Scientist: What is the target, and where does the binder sit?

Colleague: It is a DUF4833 domain-containing protein from the Chryseobacterium group. The binder, a nanobody, lies across several strands and neighbouring loops, on a mix of hydrophobic, polar and charged residues. All structures and binding outcomes here are computed predictions, with no experimental measurement behind them.

Scientist: The target sequence is: MKLLLLFVCFISIQICKSQTNYPTPDKKGNHLFYIQHSDNHNTFMYDAVMDGKNISEKNPINIYRILYNENAEVKPLTMIQNSMAYGINFKKIDDNFFEFSLKGQKTLKLYLAFNNQQKPAVFLTVNGNKIYLEKMFIQLKNSGLKPSADYILLTGKDFETGKNVSEKVKI

The starting nanobody is: QVQLQESGGGLVQAGGSLRLSCAVSGIDANKLTVYWYRQAPGKQRELVAIIFSPDMTYYADSAKGRFTISRDNTKNTVYLQMDNLKPEDTAVYYCNAGQGIKHYWGQGTQVTVSS

Here is the predicted structure of the unmutated complex.
Amino acid sequence: MKLLLLFVCFISIQICKSQTNYPTPDKKGNHLFYIQHSDNHNTFMYDAVMDGKNISEKNPINIYRILYNENAEVKPLTMIQNSMAYGINFKKIDDNFFEFSLKGQKTLKLYLAFNNQQKPAVFLTVNGNKIYLEKMFIQLKNSGLKPSADYILLTGKDFETGKNVSEKVKI
Amino acid sequence: QVQLQESGGGLVQAGGSLRLSCAVSGIDANKLTVYWYRQAPGKQRELVAIIFSPDMTYYADSAKGRFTISRDNTKNTVYLQMDNLKPEDTAVYYCNAGQGIKHYWGQGTQVTVSS
């Protein structure tokens, strides 16, 4: 009993600690969602790009990093980060409506359109729920040169209730 | 297990109408994003329509104003109503659905529009 409780607490503490003390970036302007990983606090920011009142057709999402471990320095994606992982493949479905995916996870289809307050938002269906996405947390299997995802925790707002939700996708 | 079965294809004259059905089993269709794709001979598969929710439906330019995607929850079926059909609409039509990283495909139904 006591040893089992310590083991459960240790697992729970490690999962909570992987997100504990993580910074929450400012959600200003045309912010959509952000990505964080279990192995550091650096944050990948996804902001809508507007062309007047419309979402830009040529480049609908601007992606950059906030390096919280380096005084919150803002930097663009590296070429490898863009081409292999955090860049997007996207397709315009309609005016102000796009389907996209991360180059590192092509099977996770995401949608960009205006929400009910006429603000650009990202949404998807996951685990039977329809959500407005706010955050991805990527739990890594391994540290090193080529870490791989174990699961993705998707956090956002439920379409129907507006309540905070988290949905896990095993990779 | 989730399965998708298309039906309702066939031969129709230009200007006519067809209603395609995608019967969903193994899960409530309202828990999925459902797509209609089509593939004409020698062409790449292209998206035709999406239903995310009853109030969030989207259409490719080639389908706007002529096609309507809908869902009947009592029959667990997604429909594609195709009106004012043109010879260019001749294709195999596929139902596709997904949630998260999971995606499911039907086997397709042939639509042939004669001039």
């Amino acid at each position: 009993m006591k040893l089992l409780l310590l083991f459960v607490c240790f697992i729970s503490i490690q999962i909570c600690k992987s997100q504990t003390n993580y910074p929450t970036p400012d959600k200003k302007g045309n912010h959509l969602f952000y990505i964080q990983h279990s192995d550091n606090h650096n944050t990948f920011m996804y902001d809508a790009v507007m062309d007047g009142k419309n979402i830009s057709e040529k480049n609908p999402i601007n992606i950059y990093r906030i390096l919280y471990n380096e005084n919150a320095e803002v930097k663009p994606l590296t070429m490898i980060q863009n081409s292999m992982a955090y860049g997007i493949n996207f397709k315009k479905i309609d005016d102000n409506f796009f389907e996209f995916s991360l180059k590192g996870q092509k099977t996770l289809k995401l949608y960009l359109a205006f929400n009910n307050q006429q603000k650009p938002a990202v949404f998807l269906t996951v685990n039977g729920n329809k959500i407005y996405l706010e955050k991805m947390f990527i739990q890594l299997k391994n540290s090193g040169l080529k870490p791989s995802a174990d699961y993705i925790l998707l956090t956002g707002k439920d379409f129907e209730t507006g309540k905070n939700v988290s949905e896990k996708v095993k990779i | 297990q989730v399965q998708l079965q298309e039906s309702g294809g066939g031969l129709v004259q230009a200007g006519g109408s067809l209603r395609l059905s995608c019967a969903v089993s193994g899960i409530d269709a309202n828990k999925l994003t459902v797509y209609w794709y089509r593939q004409a001979p020698g062409k790449q598969r292209e998206l035709v329509a999406i239903i995310f929710s009853p109030d969030m439906t989207y259409y490719a330019d080639s389908a706007k104003g002529r096609f309507t995607i809908s869902r009947d929850n009592t029959k667990n079926t997604v429909y594609l109503q195709m009106d004012n059909l043109k010879p260019e609409d001749t294709a195999v039509y596929y139902c596709n659905a997904g949630q998260g990283i999971k995606h499911y495909w039907g086997q397709g139904t042939q639509v042939t529009v004669s001039s």

Numbering is sequential along each chain, without an antibody scheme. What does the replacement Gln99Asn do in the binder's CDR3 loop?

Colleague: Gln99 rests against target Thr125 and Asn127 and hydrogen-bonds to the backbone of Asn127 and Gly128. The variant is predicted to destabilize the complex greatly, so the start remains the incumbent, our best design so far. No reliable binding arrangement emerges. In this version of the loop, a shorter amide may struggle to reach its partners.

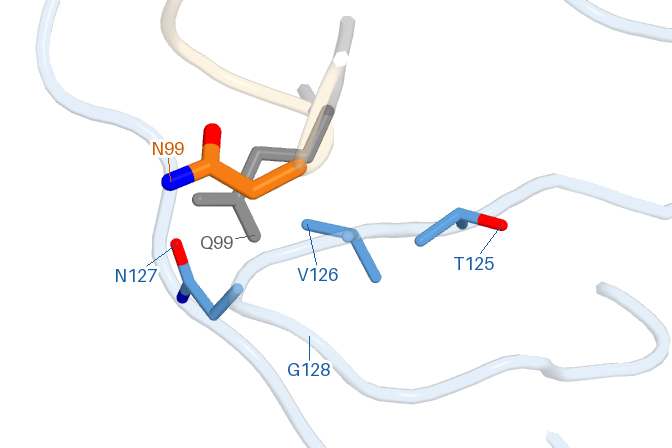
Gln99Asn beside target Thr125, Asn127 and Gly128, with the old side chain gray, the new one orange and target residues blue. In every panel, a dashed line is a polar contact in that particular model; the text follows the consensus of the predictions, so the two can differ.

Scientist: What about Tyr58Lys in CDR2?

Colleague: Tyr58 lies against target Phe97. The calculation strongly favors this variant, which becomes the incumbent. Lys58 touches both Phe97 and target Asp94, so a positive charge probably suits this acidic spot. Elsewhere, binder Leu32 gains a backbone hydrogen bond to target Lys130, and binder Met56 trades target Phe159 for Phe97.

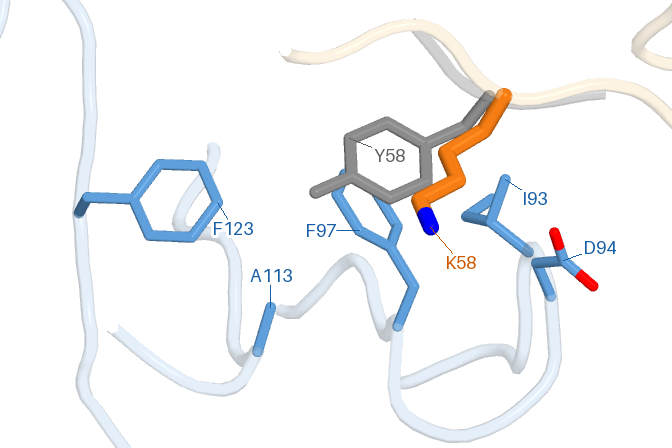
Tyr58Lys with target Ile93, Asp94 and Phe97.

Scientist: With Lys58 in place, how does Gln99Asn fare?

Colleague: Gln99 still touches target Thr125 and Asn127 and bonds to the Asn127 and Gly128 backbone. The predicted effect is strongly negative, and the incumbent stays. Again the binder cannot be placed with confidence, suggesting that the CDR2 change does little to help CDR3 accommodate asparagine.

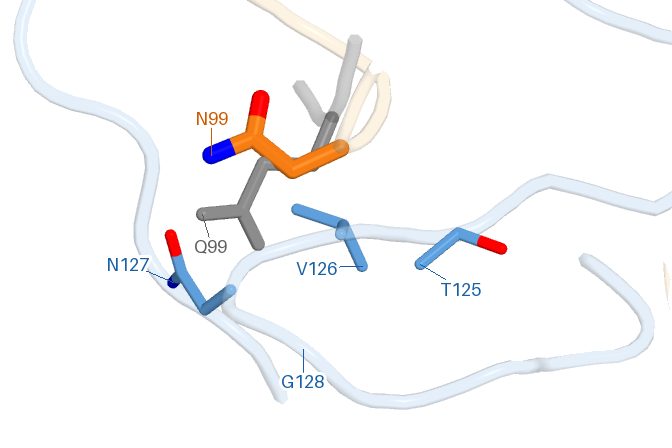
Gln99Asn near target Thr125 through Gly128.

Scientist: And Lys58Arg?

Colleague: Lys58 contacts target Asp94 and Phe97. The predicted effect is neutral, so lysine is kept. Arginine preserves those contacts and adds a salt bridge to Asp94. A long, positive side chain may be what matters, with the bridge itself adding little.

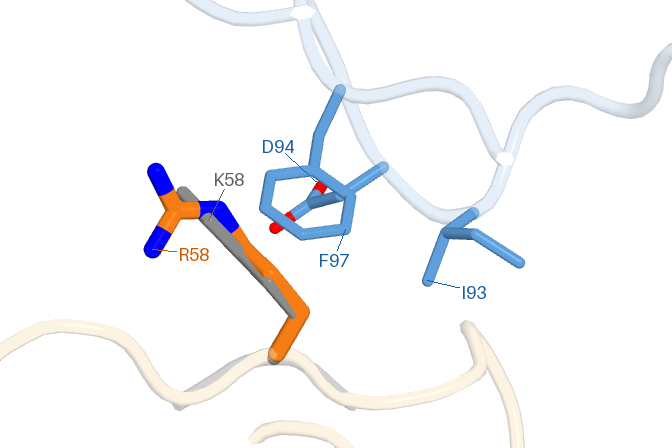
Lys58Arg beside target Ile93, Asp94 and Phe97.

Scientist: What happens with Gly98Val in CDR3?

Colleague: Gly98 only grazes target Thr125. Valine is predicted to stabilize the complex and joins the incumbent. It leans on target Lys109, while binder Tyr35 gains packing and a hydrogen bond with target Glu99, and binder Gln99 stops packing against target Asn127. Valine may cover the hydrocarbon part of the lysine while stiffening the binder's loop.

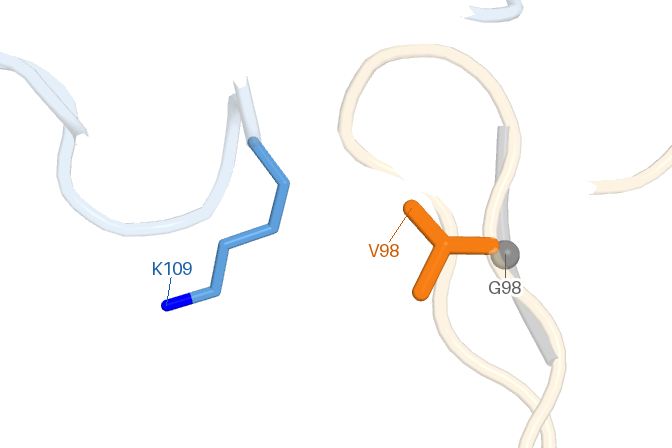
Gly98Val next to target Lys109.

Scientist: And Gln99Asn on this incumbent?

Colleague: Here Gln99 touches target Thr125 and bonds to the Gly128 backbone. The replacement is favored by the calculation and is carried forward with Lys58 and Val98. Asn99 bonds to the backbone of target Asn127 and Gly128 and nestles against Asn127. Binder Phe52 picks up contact with target Thr125, while binder Ile101 loses target Gln105.

Only Val98 separates this from the previous Gln99Asn variant, so the reversal depends on that neighbour. Valine probably positions the loop so that the shorter amide fits.

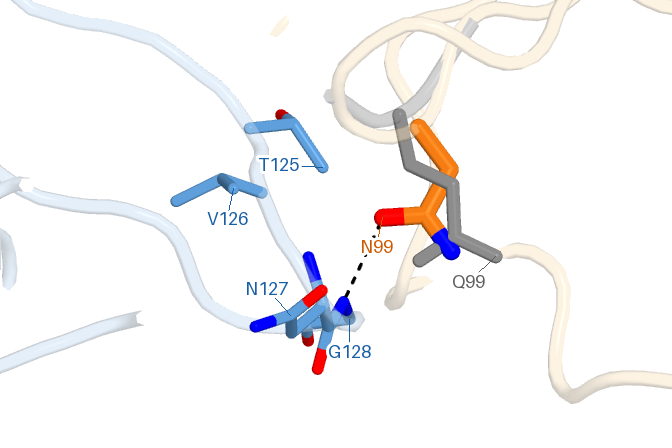
Gln99Asn with target Thr125, Val126, Asn127 and Gly128.

Scientist: How about Thr33Asn in CDR1?

Colleague: Thr33 sits against target Tyr111 and hydrogen-bonds to Thr125. The calculation heavily disfavors asparagine, so threonine stays. The Thr125 bond survives, but the Tyr111 contact goes. Binder Asn30 and Leu32 lose their backbone bonds to target Lys130, and binder Tyr35 its bond to target Glu99. New contacts, including a backbone bond between binder Ser53 and Lys130, apparently cannot compensate. Threonine's compact, branched shape may keep CDR1 seated.

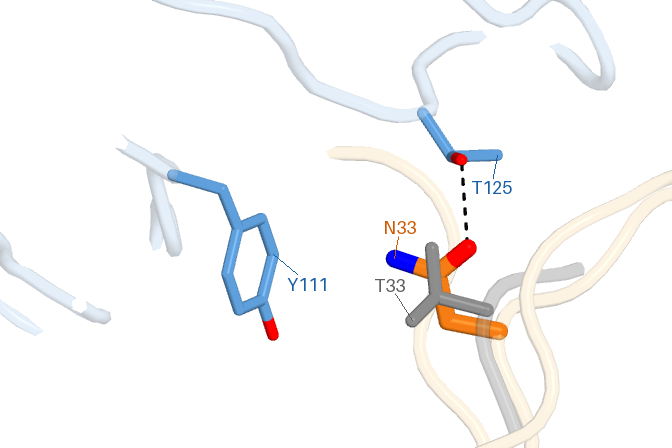
Thr33Asn with target Tyr111 and Thr125.

Scientist: What does Phe52Leu do in CDR2?

Colleague: Phe52 touches target Tyr111, Phe123, Leu124, Thr125, Lys130 and Phe159. Leucine is predicted to destabilize the complex severely and is not adopted. Its packing shrinks to Tyr111 and Phe123, though it makes a backbone bond with Lys130. Binder Leu32, Thr33 and Tyr35 also lose contacts. Leucine is hydrophobic too, but probably cannot span the patch that the flat ring covers.

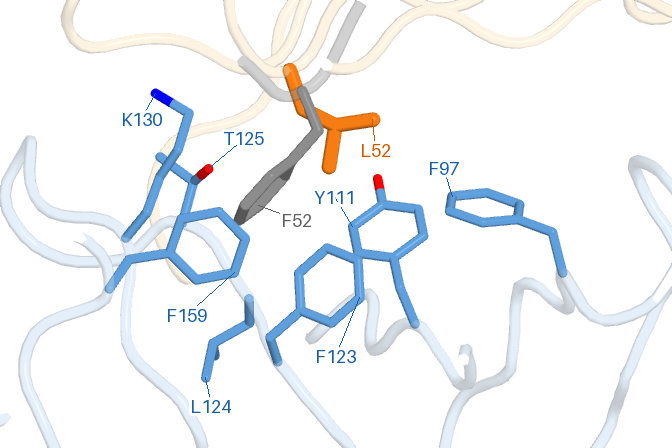
Phe52Leu among target Tyr111, Phe123, Leu124, Thr125, Lys130 and Phe159.

Scientist: And Tyr59Phe, also in CDR2?

Colleague: Tyr59 scarcely reaches target Ile93 and Asp94. Predicted stability is essentially unchanged, and the incumbent stands. Phenylalanine is just as peripheral, so the hydroxyl seems to contribute little.

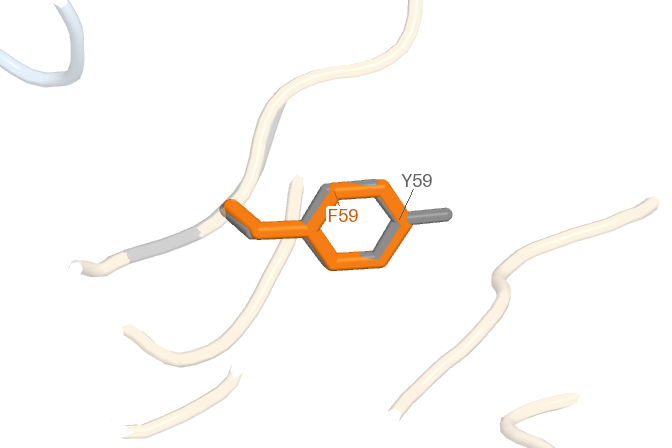
Tyr59Phe, with no target residue near enough to draw.

Scientist: What if the replacement is Tyr59Asn?

Colleague: That removes the ring skimming target Ile93 and Asp94. The calculation has no real preference, so Tyr59 remains. Asn59 only brushes Ile93. Binder Lys58 gains contact with Ile93 and a salt bridge to Asp94, but binder Asp61 brings a like charge near Asp94. These effects may cancel, or simply be small.

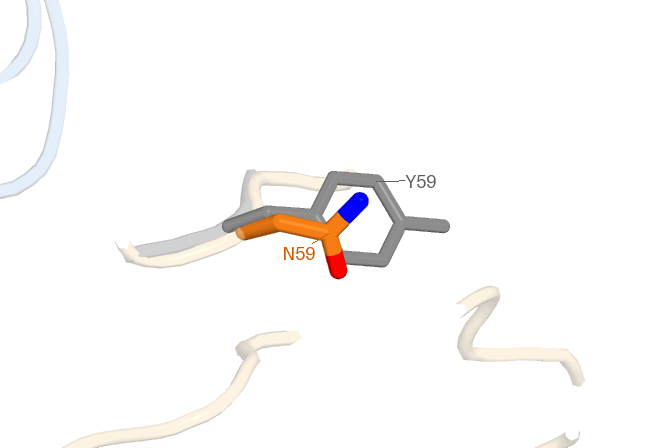
Tyr59Asn, with no target residue close enough to appear.

Scientist: Back in CDR3, what about Val98Phe?

Colleague: Val98 rests on target Lys109. The predicted effect is large and negative, so valine is retained. There is no dependable model of this complex to read contacts from. Since valine outdoes both glycine and phenylalanine, the position plausibly has room for only modest bulk.

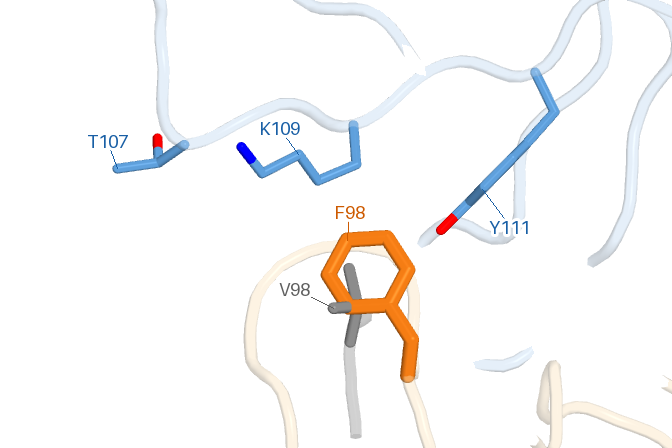
Val98Phe near target Thr107, Lys109 and Tyr111.

Scientist: How does Ile101His fare in the same loop?

Colleague: Ile101 lies against target Thr107, Leu108 and Val169. Histidine is neither favored nor disfavored by the calculation, and isoleucine stays. His101 hydrogen-bonds to target Gln105 and Thr107 and touches Gln105, Leu108 and Ile171. The new polar contacts may roughly repay the lost hydrophobic ones.

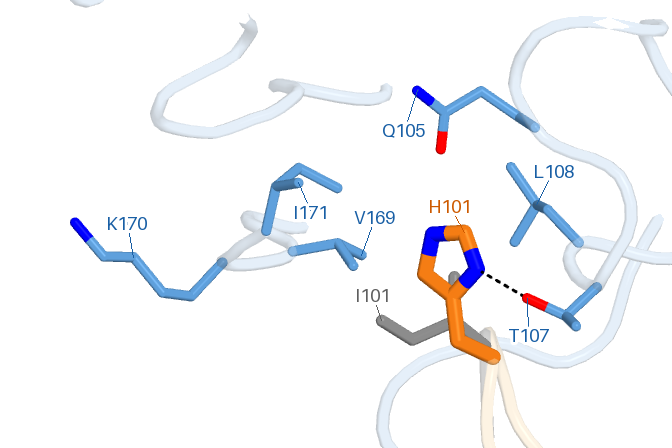
Ile101His among target Gln105, Thr107, Leu108, Val169 and Ile171.

Scientist: What about Leu32Ala in CDR1?

Colleague: Leu32 meets target Lys130 through a backbone hydrogen bond. Alanine is predicted to destabilize the complex, leaving the incumbent in place. The bond persists, but binder Tyr35 loses packing with target Glu99, and binder Ile50 with target Tyr111. Binder Ser53 and Ile101 gain contact with target Lys130 and Gln105, respectively. Leucine's side chain may act indirectly, by supporting the shape of the binding surface.

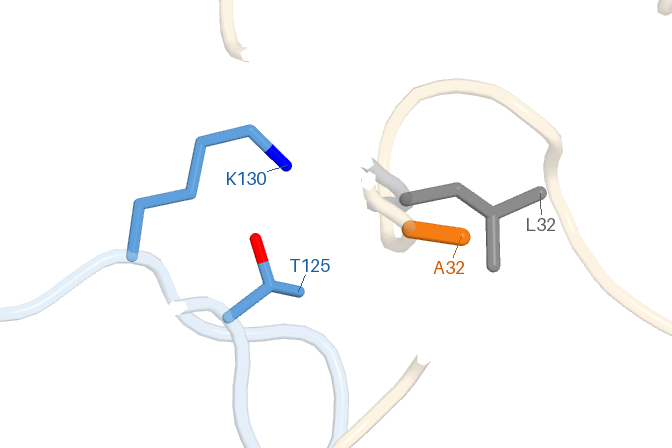
Leu32Ala beside target Thr125 and Lys130.

Scientist: And Gly100Asn in CDR3?

Colleague: Gly100 hydrogen-bonds to target Thr125, backbone to backbone. This variant is strongly disfavored by the calculation, so glycine is kept. Asn100 preserves that bond, touches target Val126, Asn127 and Val169, and hydrogen-bonds to Asn127. However, binder Phe52 loses target Thr125, and binder Val98 loses target Lys109. The contacts alone hardly explain so large a drop. Perhaps the loop needs a backbone conformation that glycine adopts most easily.

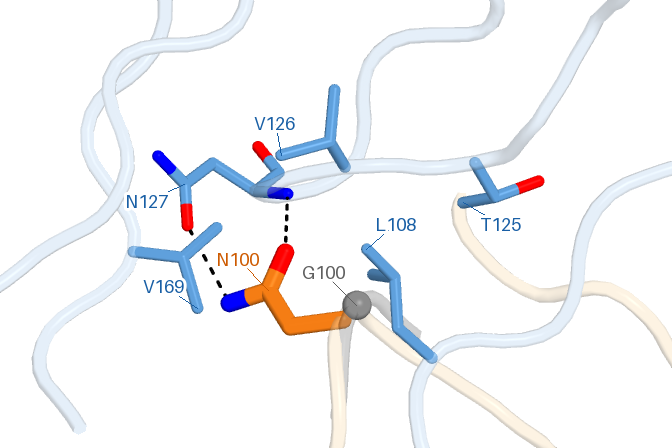
Gly100Asn with target Thr125, Val126, Asn127 and Val169.

Scientist: What does Leu32Gln do?

Colleague: Leu32, in CDR1, has its backbone bond to target Lys130. The predicted effect is negative, and leucine stays. Gln32 loses the bond and makes only glancing contact with target Thr125 and Lys130. As with alanine, binder Ile50 parts from target Tyr111, which suggests that hydrophobic bulk at position 32 helps organize the binder's surface.

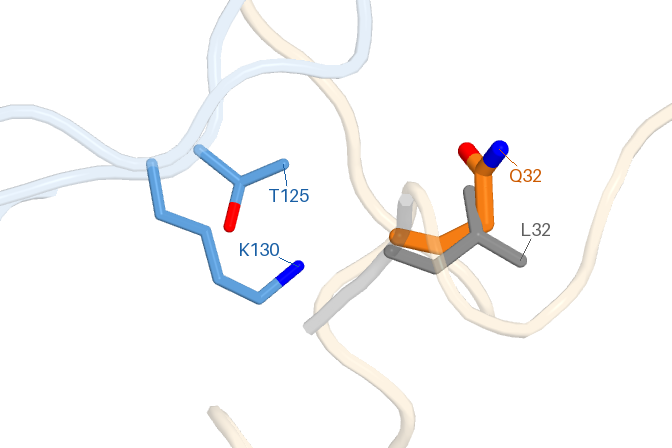
Leu32Gln near target Thr125 and Lys130.

Scientist: Which design is best overall?

Colleague: The one carrying Tyr58Lys, Gly98Val and Gln99Asn. It is predicted to form a much more stable complex than the start, and its interface is modelled with confidence.

Its sequence is: QVQLQESGGGLVQAGGSLRLSCAVSGIDANKLTVYWYRQAPGKQRELVAIIFSPDMTKYADSAKGRFTISRDNTKNTVYLQMDNLKPEDTAVYYCNAVNGIKHYWGQGTQVTVSS

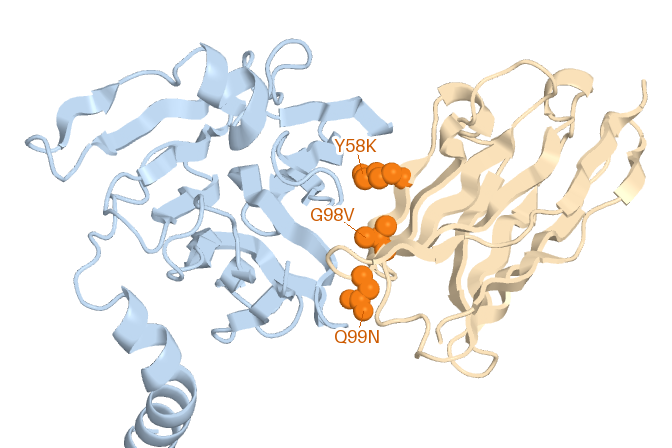
The whole final complex, with the target pale blue, the binder pale orange and the side chains from Tyr58Lys, Gly98Val and Gln99Asn as orange spheres.

Scientist: So what does this target want from a binder?

Colleague: At the centre, the predictions favor an aromatic ring at binder position 52, spread over the patch around target Phe123, and threonine at 33, meeting target Tyr111 and Thr125. They prefer leucine at binder position 32, with the CDR1 backbone bonded to target Lys130, and lysine or arginine at 58, beside target Asp94 and Phe97.

In CDR3, they favor a small branched side chain at 98 against target Lys109, glycine at 100, and asparagine at 99 bonding to the target backbone, though only once Val98 is present. Binder position 59 tolerates phenylalanine or asparagine, and 101 tolerates histidine.

The predictions argue against shrinking binder Phe52, making Leu32 small or polar, putting a bulky ring at 98, or placing asparagine at 33 or 100, even where that brings new hydrogen bonds.